User: How does a nanobody grip a site that mixes aromatic and aliphatic side chains with charged groups and exposed loop backbone? The target is a bacterial deazaflavin-dependent oxidoreductase of the nitroreductase family.

Target sequence: MSDWNAQVIAEFRANGGKVGGPFEGAPMIIVHAVGAKTGAVREVPLVYLPEDDGTMVIIASAGGAPKHPAWYHNLKANPRIEVEVGTERFAVTAEEIRDEERDLLWERIVAWRPGFGEYQEKTDRIIPLFRLT

Starting nanobody: EVKLVESGGGLVQPGGSLRLSCAASGSITRYDELGWYRQTPGKQRDLVADITSGGSTNYGDSVKGRFTISRDNTKNTVYLQMNSLKPEDTAVYYCYGQIVADIGYWGQGTQVTVSS

Predicted structure:
Amino acid sequence: MSDWNAQVIAEFRANGGKVGGPFEGAPMIIVHAVGAKTGAVREVPLVYLPEDDGTMVIIASAGGAPKHPAWYHNLKANPRIEVEVGTERFAVTAEEIRDEERDLLWERIVAWRPGFGEYQEKTDRIIPLFRLT
Amino acid sequence: EVKLVESGGGLVQPGGSLRLSCAASGSITRYDELGWYRQTPGKQRDLVADITSGGSTNYGDSVKGRFTISRDNTKNTVYLQMNSLKPEDTAVYYCYGQIVADIGYWGQGTQVTVSS
């Protein structure tokens, strides 16, 4: 884990789930991803899109890289995970959002944070979305 | 502002060597993963090599045994040593760095041309 990732996680936990800098004002989540091969848990801080029903959407953008981030594969293999939001830690199930529902949600995501659209421009990979329920 | 700046590209004969450098504007210890991708016209960027903050390395199949990635945290620089170069290695080489799972940064690229 990088010292920046560790700083983000420490700040998140110290400030009720809030992180400054490039994440100022962004809803933040820590995903406890379970390694597909190793079973080891890795803490992954992400921005998420909150939904009206209390579910959350996370985005496997990897900065527009041509391969999915490692946590994408881990969530596909081990979809029952724990997350931290605010000061709470609880279990969710990750389900990949597909097809027309994915595309409609993607439009909302880009309108909300245009940088995700810029990432999609760098790759032919369709950036995956997960719903956490 | 985060910047990644590549250097060291150029024209080289088959069988030759080049060393690419990627200088980061801030500490490279902030990155979970740093690496090199390459791109030819009309294709997406392909992984060449990456290195994690813990020092683990990964290589594209076509470059294994010929290319070596390394990092120097004191100079905030990542290197790609490219040996036994082939015409197929001709591409624009991009430095890539990831600080959190959904944020990544790319350099502007440096051209490598392997030709006699």

Reply: It has to cover nonpolar surface while finding partners for the polar groups it buries. The starting design lays CDR3 across the target's Phe23, Pro45 and Leu46, with CDR1 beside the N-terminus. All structures and effects here come from computational prediction, and none is confirmed by experiment. Numbering is sequential along each chain, with no antibody scheme.

User: In the binder's CDR1, Thr29 hydrogen bonds to the target's Asp3 through both side chain and backbone. What does Thr29Arg do?

Reply: It is predicted to be neutral, so the starting design remains the current lead. Arg29 keeps the backbone bond and forms a salt bridge with Asp3, while the binder's Gln44 gains a hydrogen bond to the backbone of target Asp124. Trading one polar contact for another probably gains little where water competes for both.

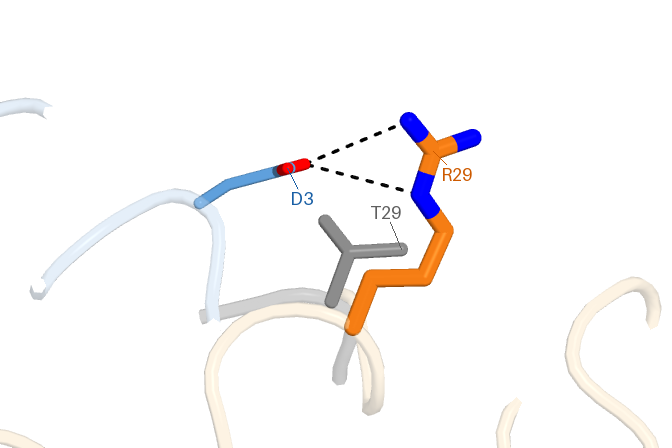
Thr29Arg beside the target's Asp3, with the old side chain gray, the new one orange and target residues blue. In every panel, a dashed line is a polar contact in that particular model; the description keeps to bonds found in a majority of the models.

User: Ile99, in CDR3, rests against the target's Trp4. What about Ile99Lys?

Reply: The mutant is predicted to bind more weakly and is dropped. It has no reliable modelled pose, so its contacts are unknown. A charged, flexible chain may be a poor substitute for a branched hydrocarbon in this aromatic neighborhood.

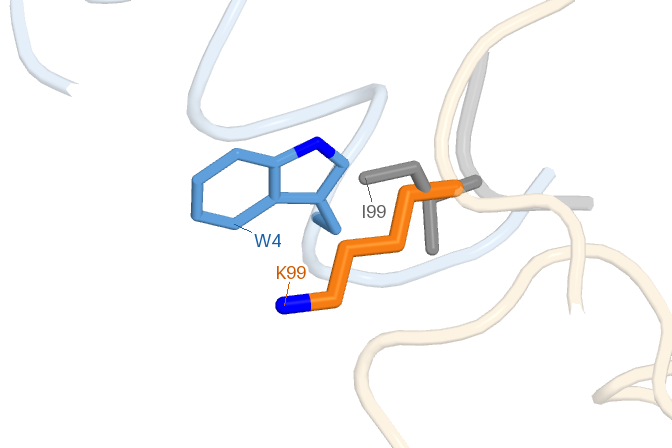
Ile99Lys with the target's Trp4.

User: Take Tyr31Asn + Asp102Val. Tyr31 in CDR1 only grazes the target's Ser2. Asp102 in CDR3 lies against target Leu46, and its backbone hydrogen bonds to Ser61.

Reply: Predicted affinity decreases, and the current lead stands. The binder cannot be placed with confidence. Valine removes a carboxylate from a well-engaged position, which could matter, but the loss of the tyrosine ring cannot be ruled out as the cause.

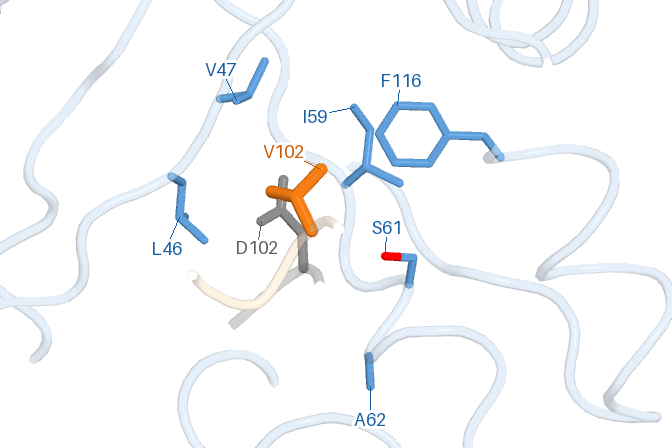
Asp102Val among target residues including Leu46, Val47 and Ser61.

User: Gly104 in CDR3 makes only glancing contact with the target's Gly63 and Tyr119. How does Gly104Gln fare?

Reply: It is expected to hurt and is not kept. No dependable pose emerges, but a long polar side chain may simply not fit so near the target's loop.

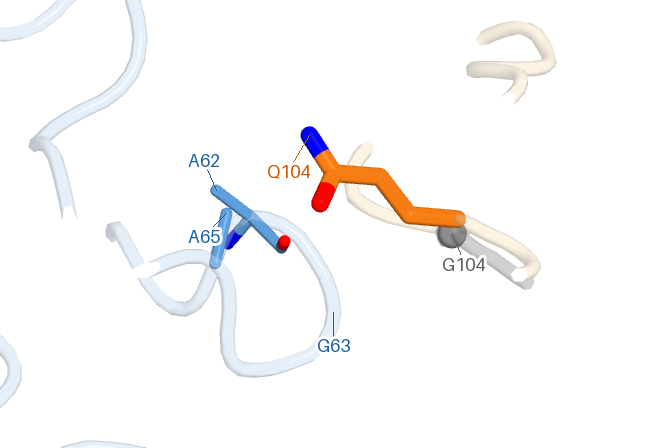
Gly104Gln beside the target's Ala62, Gly63 and Ala65.

User: Arg30 in CDR1 leans on the target's Trp4, with a backbone hydrogen bond to Ser2. Ser53 in CDR2 just brushes target Met1 and Ser2. What happens with Arg30Gln + Ser53Lys?

Reply: The pair is predicted to be deleterious, leaving the current lead in place. The modelled arrangement is uncertain. Glutamine may cover the tryptophan less well than arginine, or the new lysine may be unwelcome, and this mutant cannot separate the two.

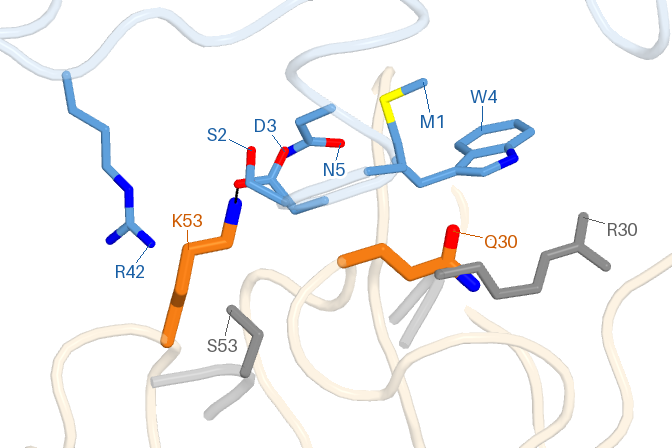
Arg30Gln + Ser53Lys near the target's Met1, Ser2, Trp4 and Arg42.

User: Consider Val100Phe + Ala101Val in CDR3. Val100 sits on the target's Phe23 and Pro45, while Ala101 skims Val44, Pro45, Leu46, Ala62 and Trp71.

Reply: Weaker binding is predicted, with no trustworthy pose, and neither change is carried forward. A rigid ring next to a new beta-branched side chain might be the wrong shape for this surface, though either alone could be responsible.

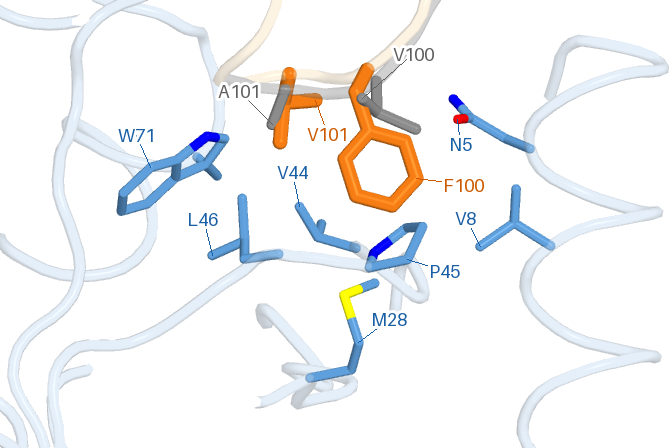
Val100Phe + Ala101Val with target residues including Val44, Pro45, Leu46 and Trp71.

User: And Ile99Trp + Ile103Asp? These CDR3 isoleucines contact the target's Trp4 and Phe23, respectively.

Reply: Together the changes are expected to hurt, so both isoleucines stay. The prediction settles on no clear binding mode. Tryptophan could crowd its neighbors, and aspartate would bring charge to a nonpolar contact, but their separate effects are unknown.

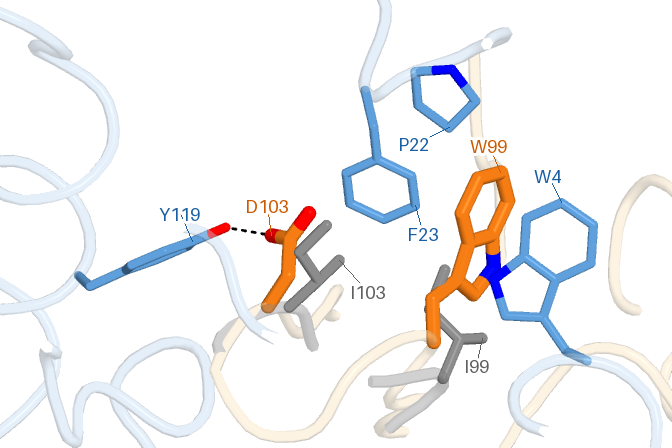
Ile99Trp + Ile103Asp near the target's Trp4, Pro22, Phe23 and Tyr119.

User: What if Ile103Glu alone replaces that contact with the target's Phe23?

Reply: Predicted affinity falls, and the mutant is set aside. Its pose is unreliable too. A carboxylate is costly to strip of water and an aromatic ring offers little in return, an explanation that would also fit the aspartate mutant.

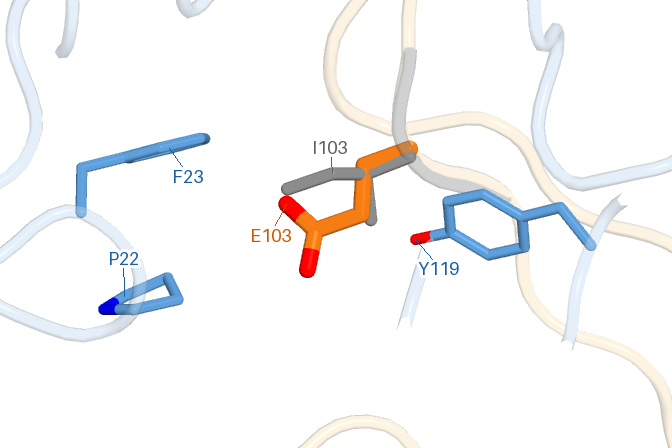
Ile103Glu beside the target's Pro22, Phe23 and Tyr119.

User: Asp102Glu keeps the charge on the residue that meets the target's Leu46 and Ser61. What is the prediction?

Reply: This mutant is predicted to bind more weakly, so Asp102 stays. There are no dependable contacts to inspect, but charge alone is evidently not enough. The position may need a short polar side chain, which neither glutamate nor valine supplies.

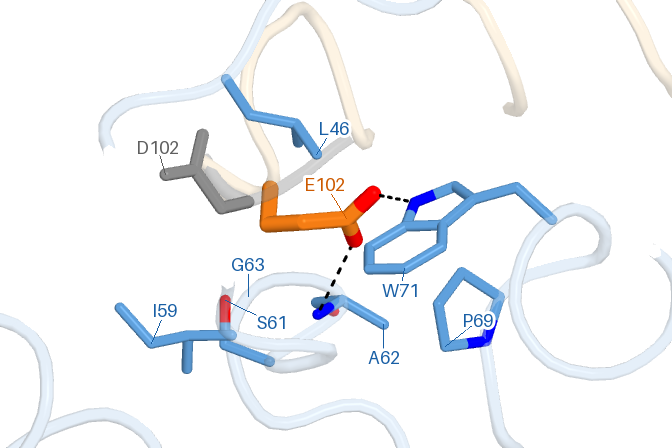
Asp102Glu among target residues including Leu46, Ile59, Ser61 and Trp71.

User: Arg30Leu puts a hydrocarbon where arginine touches the target's Trp4 and bonds through its backbone to Ser2. How does that go?

Reply: It is predicted to be deleterious and is discarded, again without a credible pose. Arginine's long chain and flat, positive tip can suit an indole ring, and both leucine and glutamine lack that combination. This is a plausible reading only.

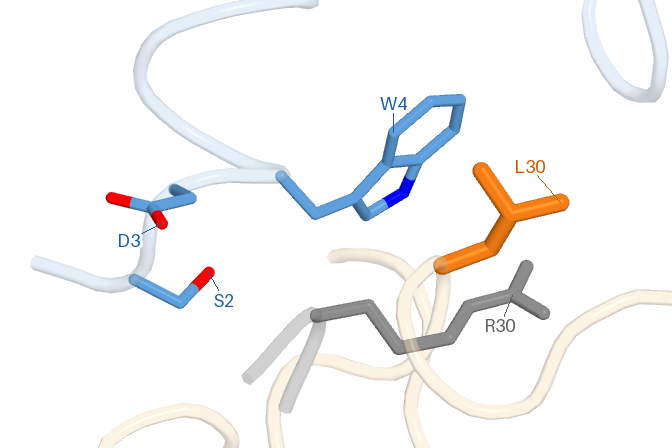
Arg30Leu with the target's Ser2, Asp3 and Trp4.

User: Val100Ile adds a carbon to the side chain lying on the target's Phe23 and Pro45. What follows?

Reply: Predicted affinity increases greatly, and this mutant becomes the current lead. Ile100 keeps those contacts and also reaches the target's Val8 and Leu46. Elsewhere, the binder's Gln44 hydrogen bonds to target Thr123 and the backbone of Asp124, while Ile99 stops packing against Trp4. The longer aliphatic chain probably fills a hydrophobic hollow that valine leaves partly empty, and the binder seems to settle differently as a result.

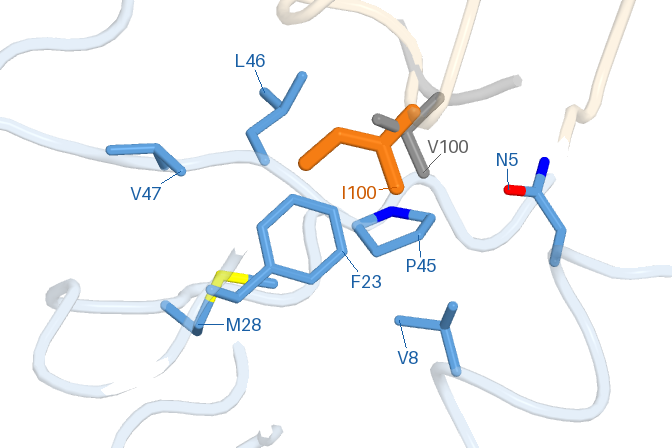
Val100Ile among target residues including Val8, Phe23, Pro45 and Leu46.

User: In the current lead, Ile99 rests on the target's Phe23, and its backbone hydrogen bonds to Trp4. What does Ile99Thr do there?

Reply: It is expected to hurt a great deal, so Ile99 is retained. Thr99 lies against Trp4 instead. The binder's Ile100 loses target Leu46, Tyr96 loses Gly63, and Arg30 loses a backbone bond to Trp4, while Thr29 and Asp32 regain their starting bonds to the target's N-terminus. Isoleucine's size and nonpolar character may hold the loop in place, consistent with the lysine and tryptophan mutants.

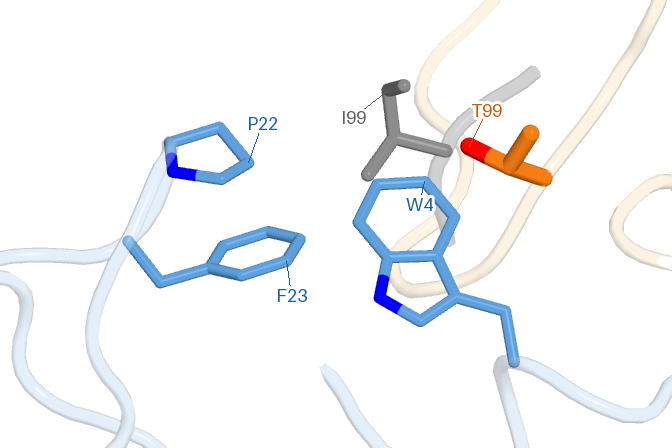
Ile99Thr with the target's Trp4, Pro22 and Phe23.

User: Ala101 has only faint contact with the target's Val44, Pro45, Leu46, Ala62 and Trp71. What about Ala101Glu?

Reply: The mutant is predicted to bind more tightly and takes over as the current lead. Glu101 forms a salt bridge with the target's Arg42, lies against Val44 and Trp71, and makes a backbone-to-backbone hydrogen bond with Ala62. Its neighbor Ile100 loses contact with Val8. Glutamate probably suits the spot because its methylenes cover nonpolar surface while its tip reaches a positive partner, which valine could not do.

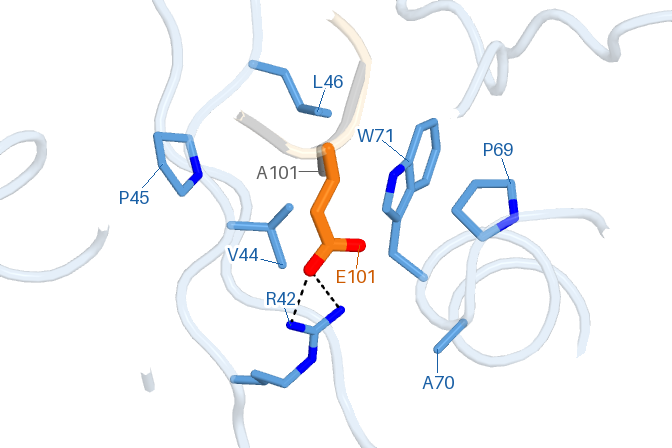
Ala101Glu with target residues including Arg42, Val44 and Trp71.

User: Take Asp32Asn + Gly104Ala. In the current lead, Asp32 in CDR1 hardly meets the target's Trp4 and Asn5, and the backbone of Gly104 hydrogen bonds to target Tyr119.

Reply: The combination is predicted to be beneficial and becomes the current lead. Asn32 rests on Asn5, and Ala104 touches Gly63 while keeping the bond to Tyr119. The binder's Tyr96 shifts from target Gly63 to Ala65, and Ile99 gains Pro22. A methyl group may fit where glutamine is too large, and a neutral amide may be easier to bury than aspartate. Neither change can be credited alone.

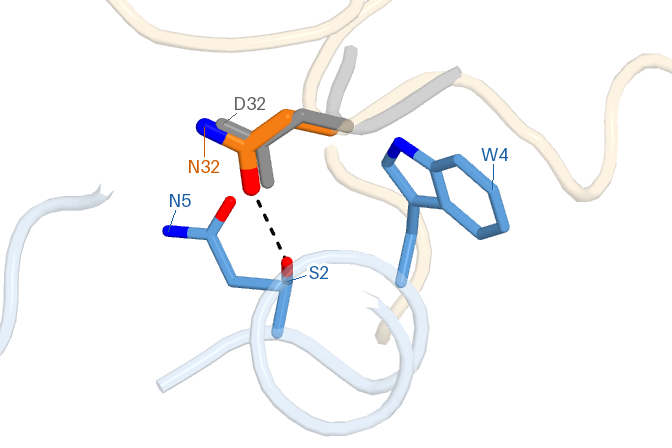
Asp32Asn near the target's Ser2, Trp4 and Asn5.

User: Ile100 now contacts the target's Phe23, Pro45 and Leu46. Does moving its branch with Ile100Leu matter?

Reply: Predicted affinity is essentially unchanged, so Ile100 stays. Leu100 keeps those contacts and adds target Met28, while the binder's Ile103 loses Phe116. The hollow appears to accept either aliphatic shape of this size.

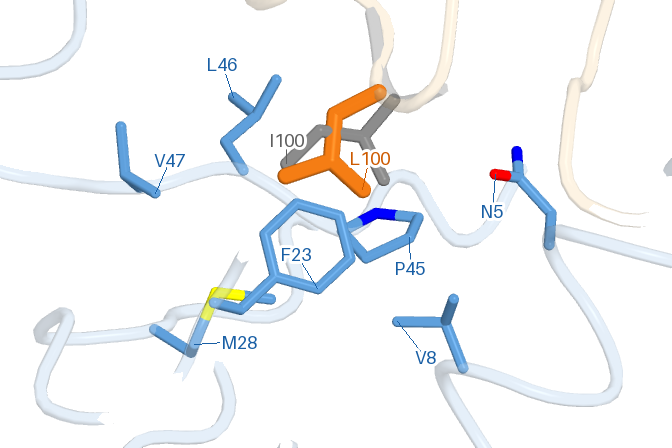
Ile100Leu among target residues including Phe23, Met28, Pro45 and Leu46.

User: Which design comes out best overall?

Reply: The one carrying Asp32Asn + Val100Ile + Ala101Glu + Gly104Ala. It is predicted to bind far more tightly than the starting design, and its interface is modelled with confidence.

Final sequence: EVKLVESGGGLVQPGGSLRLSCAASGSITRYNELGWYRQTPGKQRDLVADITSGGSTNYGDSVKGRFTISRDNTKNTVYLQMNSLKPEDTAVYYCYGQIIEDIAYWGQGTQVTVSS

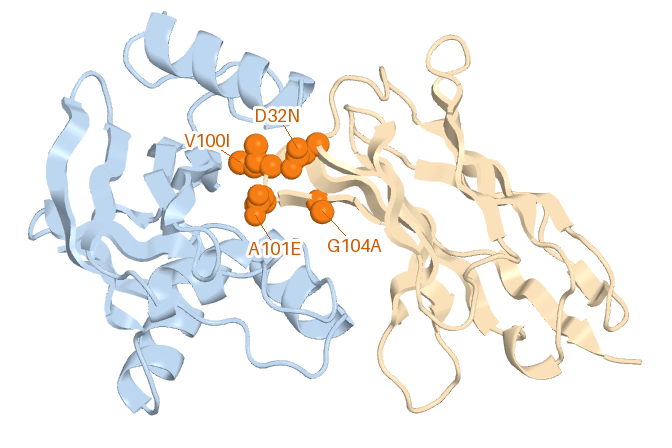
The whole final complex, with the target pale blue, the binder pale orange and side chains that differ from the start as orange spheres.

User: So what does this target want from a binder?

Reply: The predictions favor an interface carried by CDR3, with closely fitted aliphatic side chains: Ile99 on the target's Pro22 and Phe23, isoleucine or leucine at 100 on Phe23, Pro45 and Leu46, and Ile103 on Val47 and Phe116. Between them, they favor acids with specific partners, Glu101 reaching target Arg42 and the shorter Asp102 hydrogen bonding to the backbone of Val47.

In CDR1 they favor Arg30 against the target's Trp4, while Asn32 and CDR3's small Ala104 are supported only as a pair. The binder's Tyr37, Gln44, Arg45, Tyr96 and Trp106 also contact the target in the model, but their alternatives are untested.

They disfavor lysine or threonine at 99, glutamate at 102 or 103, glutamine at 104 and leucine at 30. Large aromatics at 99 or 100 are suspect, though seen only alongside other changes. A salt bridge at 29 brings no predicted gain, so charge seems most useful where the same side chain also packs well.